# A nanobody against an Actinomyces conserved domain protein

The target is a conserved domain protein from Actinomyces.

Target sequence: MIDPTVLEVLFMGFEGETSAFEAFNAVRKMENLDTNSATIRTREILTQLTALNWINLWLGNPYTRAPEPHPGDPNGTDIVTSERVRSMDDPDGRMLVYDITADGEVIIGEEMGVKRSRTTLSE

Starting nanobody, numbered sequentially along the chain: QVQLVESGGGMVQPGGSLRLSCAASGFRRFRQWMSWVRRAPGKGPEWVSTISAFGSFIDYADSVKGRFTISRDNAKNTLYLQMNSLKPEDTALYYCAKELDPDDPENGYWGQGTQVTVSS

Co-folded model of the target and the binder:
Amino acid sequence: MIDPTVLEVLFMGFEGETSAFEAFNAVRKMENLDTNSATIRTREILTQLTALNWINLWLGNPYTRAPEPHPGDPNGTDIVTSERVRSMDDPDGRMLVYDITADGEVIIGEEMGVKRSRTTLSE
Amino acid sequence: QVQLVESGGGMVQPGGSLRLSCAASGFRRFRQWMSWVRRAPGKGPEWVSTISAFGSFIDYADSVKGRFTISRDNAKNTLYLQMNSLKPEDTALYYCAKELDPDDPENGYWGQGTQVTVSS
């Protein structure tokens, strides 16, 4: 019974090159929000997922990979700013980026099982 | 190197069907929002359809709604567009795309396109 938008943002962090800006555009489209509302909503989602330990946040550039930054401040409220969420522009060359945790992967597996009766762990 | 390769285009009579595929390679993961975009002769790009990473959000342009179906197979890194009840107006070069910023289409990845021609 997870909010479909929250689940989508979590799933986008499963693998790949996912910035907070990509999550913002997903939220904006899924909930049909204007820029300001989508910014607020996306900050709420990323903060919630971090507090649940379903994602890690970090500051860096997911596209260059060298040097690879460590995860950012574990307290998502400090680095989850409106500017970092709604823009790909990197102040100081650092974007807000997120990755799914093992706990988040368990949630994805449970939600996939709920949606398909034939998946291995739906029961 | 990241590449998106479309296939499945061809010539078809009005009322016919085609299924387009988009194979993604060079991506680490196929966990992105993906779109189909088409370019008709003498026209700019027209958005056709979008599917979310999880597949739970899908949207279509009004001109194709009810006739086209977007889908994805994340295990195969493949995006599909099933096109039914094709019309001459659907004649275009069809691209699959991964957009990083929907307000800046150059900030993303595009395939080379596959031609769909609908004529008698």

Every binding outcome here is computed from a predicted structure, and nothing is measured.

## CDR1, CDR2 and the surface around target E8

The first variant carries the binder mutations R28H, R31I and W33R, and the prediction flags a possible affinity loss. In the starting design, binder R31 rests on target F11 and F14, while W33 hydrogen-bonds to target E8 and lies against M12, A26, K29 and M30. The variant has no reliable pose. Arginine may suit the two methionines poorly, but the three effects cannot be separated.

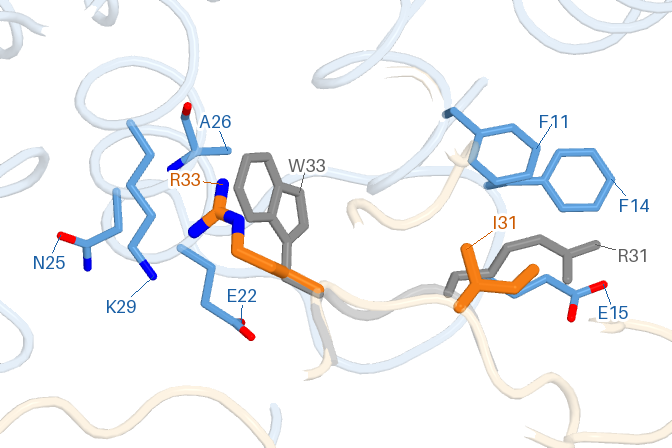
W33R and R31I laid onto the starting pose near target F11, F14 and K29, with old side chains gray, new ones orange and target residues blue. In every panel, a dashed line is a polar contact in that particular model; some don't hold up in repeat predictions, and the text doesn't count them.

Together, R31D, S52A and F54R lower predicted affinity. Binder S52 originally hydrogen-bonds to target E8, and F54 covers target L7, F11, M112 and K115. No dependable pose emerges, perhaps because a charge replaces a ring on that largely hydrophobic patch.

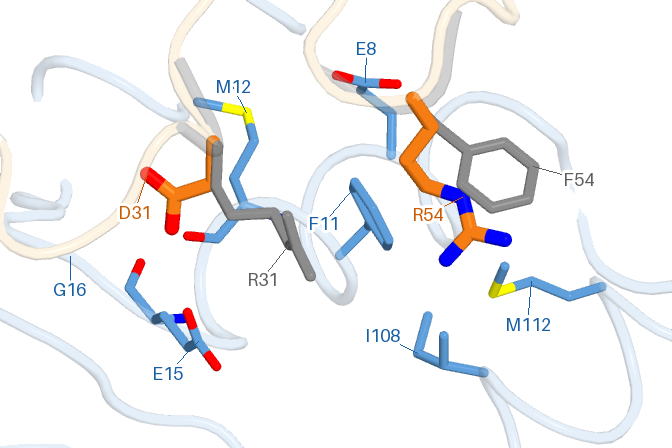
F54R and R31D laid onto the starting pose near target F11, E15 and M112.

With R28D, W33Y and S52N, modelled engagement likely fades. Binder R28 only grazes target E15 and E17, but the other two mutations alter side chains that hydrogen-bond to target E8. The new contacts are uncertain.

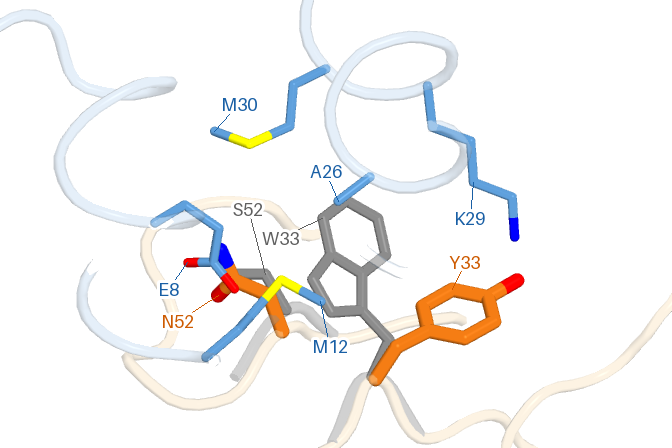
W33Y and S52N laid onto the starting pose near target E8, M12 and M30.

W33Y alone is flagged for a possible loss of predicted affinity. This single change is enough to leave the binder without a convincing placement. Tyrosine is still aromatic, but its smaller ring probably cannot span target M12, A26, K29 and M30 as tryptophan does.

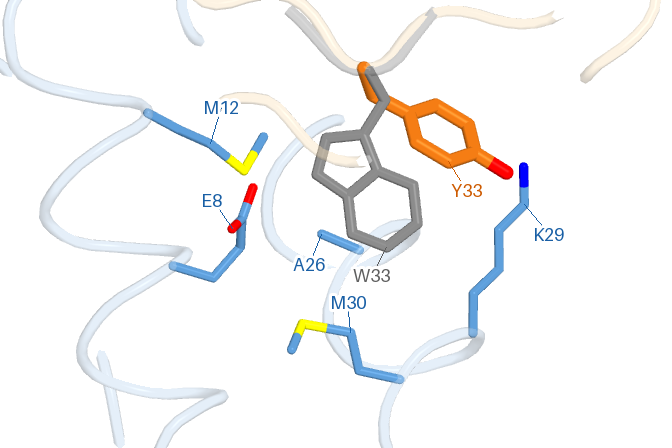
W33Y laid onto the starting pose among target M12, A26, K29 and M30.

A53M, also alone, lowers predicted affinity. Binder A53 sits against target F11 while its backbone hydrogen-bonds to target E8. The variant finds no clear pose, which suggests that such a close approach leaves little room for a long side chain.

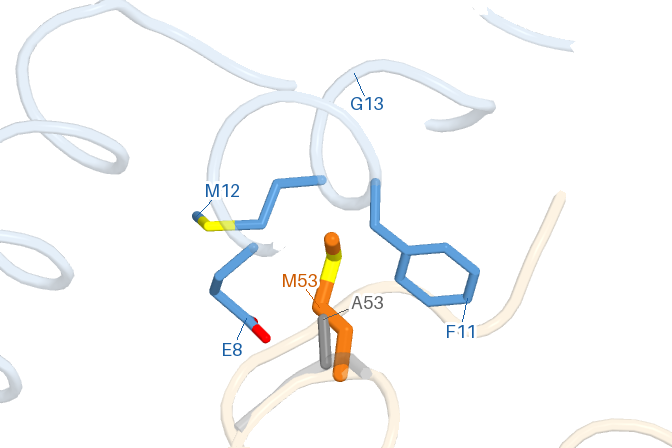
A53M laid onto the starting pose beside target E8, F11 and M12.

## The central contacts and their rim

The R28D, S52P and Y109I variant's engagement is expected to fade. Binder R28 is peripheral, and Y109 in CDR3 has no lasting contact to begin with. Proline removes the hydroxyl that binds target E8 and may distort CDR2, though no trustworthy pose is available to confirm this.

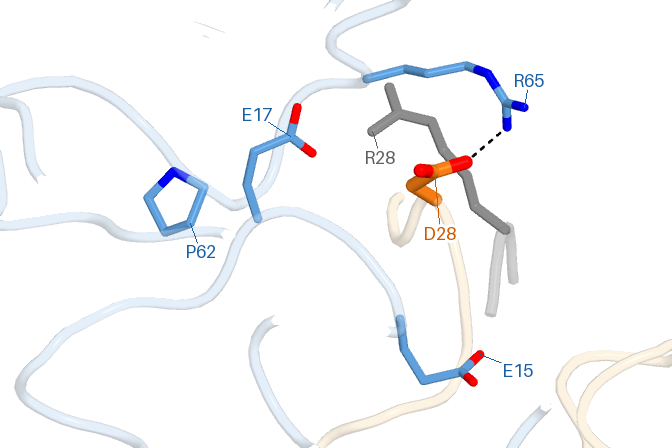
R28D with target E15, E17, P62 and R65.

For A53W, S56R and P102T, the prediction flags a possible affinity loss. Binder S56 initially brushes target E8, M30 and K115, and P102 lies against target N25 and K29. The variant's placement is unresolved. Crowding at position 53 would agree with A53M, although either companion could contribute.

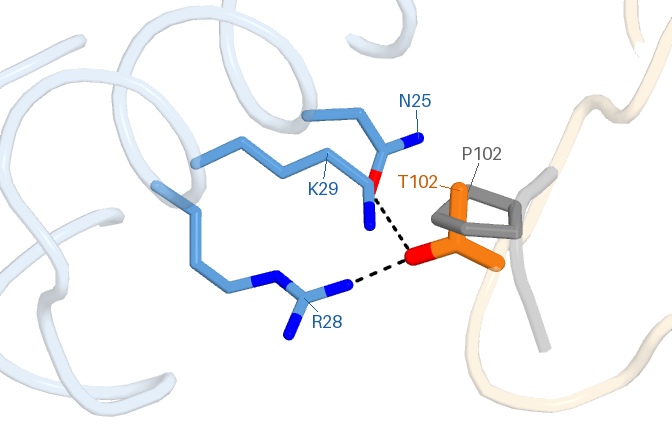
P102T with target N25, R28 and K29.

Combining R29N, W33K and F57W lowers computed affinity. These mutations remove the arginine that forms a salt bridge with target E15, replace the central tryptophan and enlarge the ring on target K29 and M30. Without a reliable pose, the tryptophan is the main suspect, given the result for W33Y.

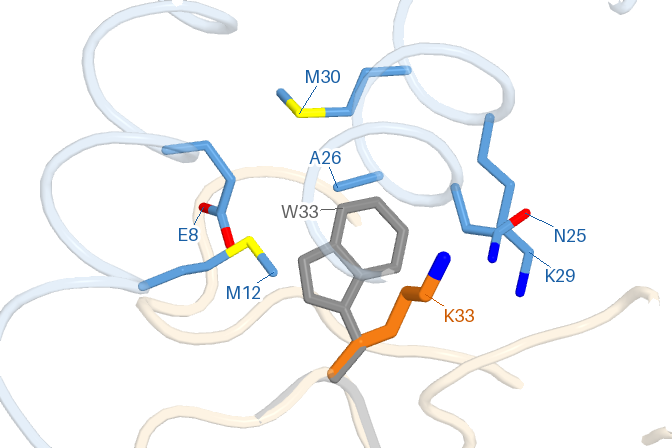
W33K laid onto the starting pose near target E8, M12, K29 and M30.

With A53T, F54Y and E99G, predicted engagement likely weakens. A branched side chain and a more polar ring replace two residues that touch target F11, while binder E99 gives up only a glancing contact with target K29. No firm pose distinguishes these effects, and the starting design remains the best design so far.

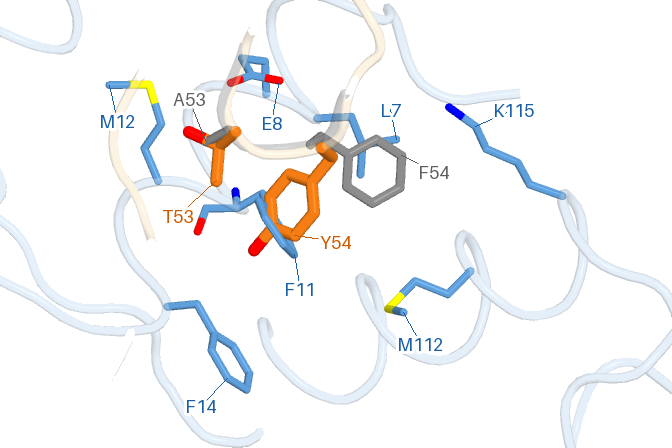
F54Y and A53T laid onto the starting pose near target L7, E8, F11 and M112.

## CDR1 beside target F14 and E15

R28K, R29E and S52A are flagged as possibly leaving predicted affinity unchanged. Binder K28 stays marginal, position 29 trades its salt bridge with target E15 for contact with target F14, and A52 only skims target E8. Binder Q32 gains a hydrogen bond to target E15, which may compensate. Neither lost interaction seems indispensable, but the mutations are not carried forward.

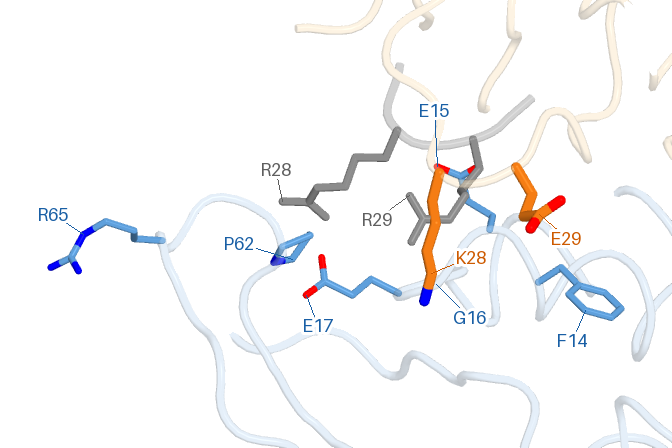
R28K and R29E near target F14, E15 and E17.

Together, R29G, R31Y and F57Y raise predicted affinity. Binder G29 makes no lasting contact, but Y31 lies against target F11, F14 and now E15, which binder Q32 also reaches. Binder Y57 keeps the contacts with target K29 and M30. An aromatic ring plausibly suits the two phenylalanines, although no mutation is isolated. All three enter the best design so far.

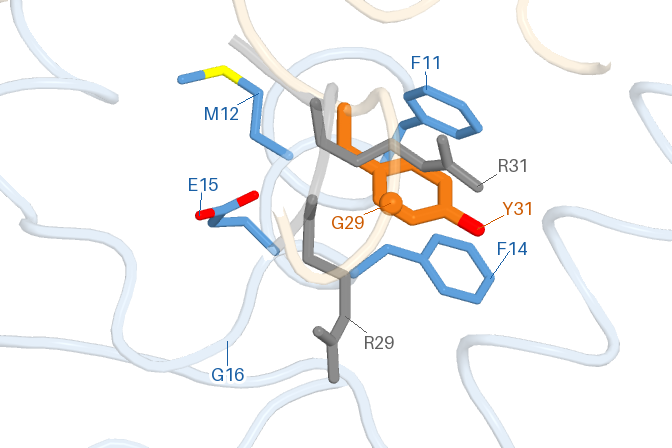
R31Y and R29G near target F11, F14 and E15.

## The hydrophobic patch around target F11

With Y31F, W33G and F54A, modelled engagement likely falls sharply. Glycine strips away the ring against target M12 and M30, and alanine removes the one on target F11 and M112. No credible pose remains. The lost hydrophobic surface probably matters more than the hydroxyl of binder Y31, and the variant is dropped.

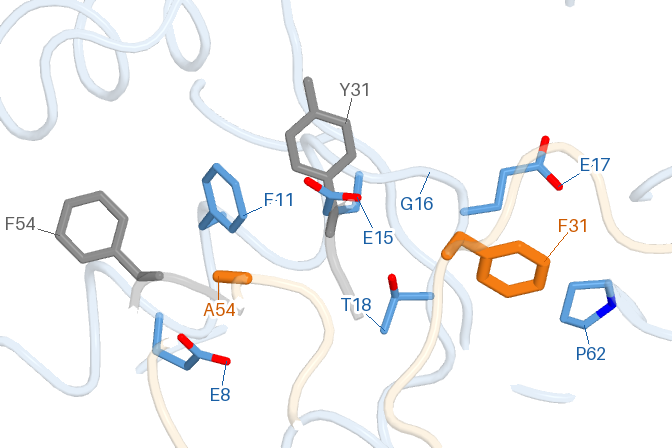
F54A and Y31F with target E8, F11 and E15.

F54L is flagged for a possible gain in predicted affinity. Leucine keeps the backbone hydrogen bond to target E8 and the contacts with target F11 and M112, and adds packing against target L7 and E8. A compact aliphatic side chain apparently fits here better than a flat ring. F54L joins the best design so far.

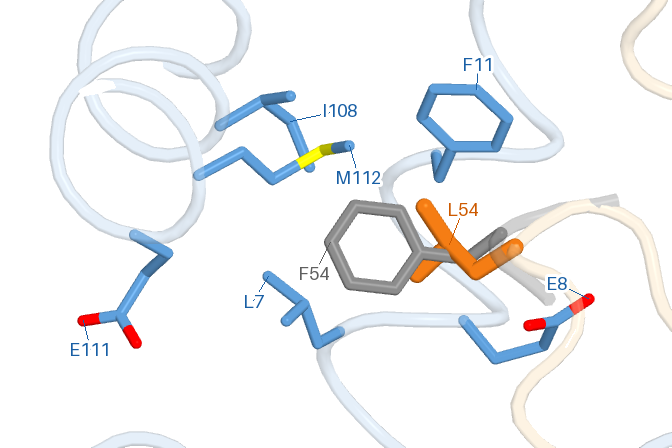
F54L among target L7, E8, F11 and M112.

## The CDR2 turn and CDR3 near target F21

Y31R, A53G and L100F together lower predicted affinity. The pose shifts: binder R31 touches target F11 and F14 but not E15, and F100 makes no stable contact where leucine grazed target F21, N25, Y63 and M88. Binder G53 leaves target F11 but keeps its backbone bond to target E8, which gains hydrogen bonds from binder S56 and loses binder W33. Binder F27 reaches target E15, while D101 leaves target F21. The variant is set aside.

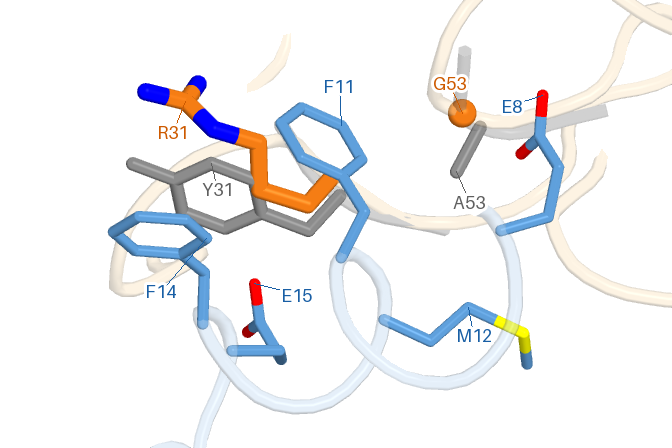
Y31R and A53G near target E8, F11, F14 and E15.

With A53G, E99L and L100F, modelled engagement likely intensifies. Binder F100 now settles against target F21, E22 and M88, and its backbone hydrogen-bonds to target N25. Binder S56 again replaces W33 at target E8, and binder F27 takes over from Y31 at target E15. All three mutations are kept.

Because the previous variant shares A53G and L100F, the difference lies in retaining Y31, adding E99L, or both. Binder position 99 has no persistent target contact before or after, so contacts do not explain its role.

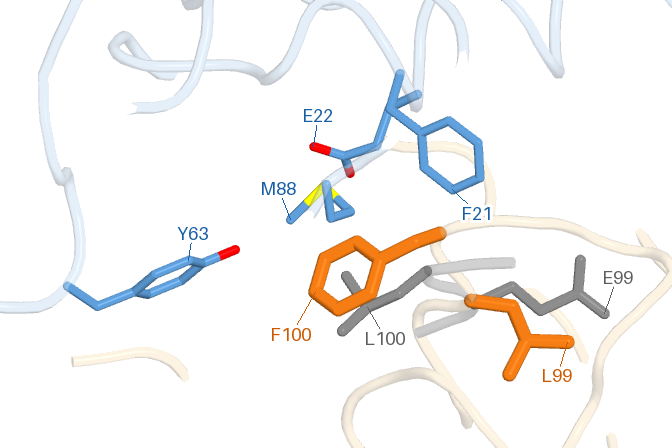
L100F and E99L near target F21, E22, Y63 and M88.

## The whole interface

The best design overall carries R29G, R31Y, A53G, F54L, F57Y, E99L and L100F. Its interface is modelled with confidence, and it is predicted to bind far better than the starting design.

Final sequence: QVQLVESGGGMVQPGGSLRLSCAASGFRGFYQWMSWVRRAPGKGPEWVSTISGLGSYIDYADSVKGRFTISRDNAKNTLYLQMNSLKPEDTALYYCAKLFDPDDPENGYWGQGTQVTVSS

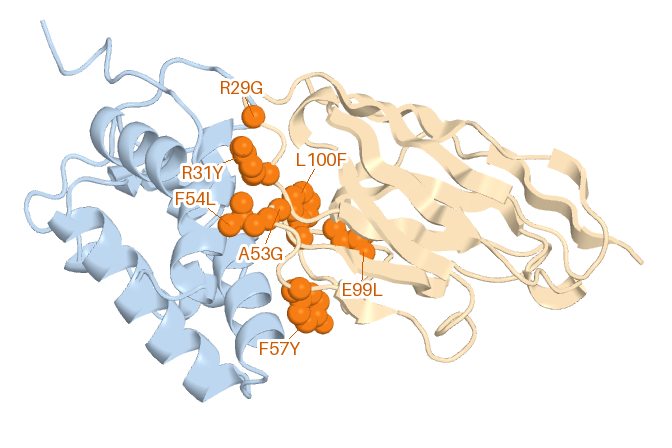
The final complex, with the target pale blue, the binder pale orange and side chains that differ from the start as orange spheres.

The predictions favor a binder that covers the target's exposed hydrophobic side chains and supplies polar partners for the glutamates among them. The clearest preferences come from single mutations: tryptophan at binder position 33, over target M12, A26, K29 and M30; leucine at 54, against target L7 and F11; and a small residue at 53, whose backbone joins binder S52, L54 and S56 in hydrogen-bonding to target E8.

Combined mutations give less direct support for aromatic rings at binder position 31, on target F11 and F14; at 57, on target K29 and M30; and at 100, on target F21 and M88 when binder Y31 and L99 accompany it. Polar pairs complete the modelled interface, with binder Q32 meeting target E15, K98 meeting target E22, and D103 meeting target R28 and K29.

The predictions disfavor replacing binder W33 or adding bulk at position 53. More tentatively, they also argue against a charged, polar or very small side chain at position 54.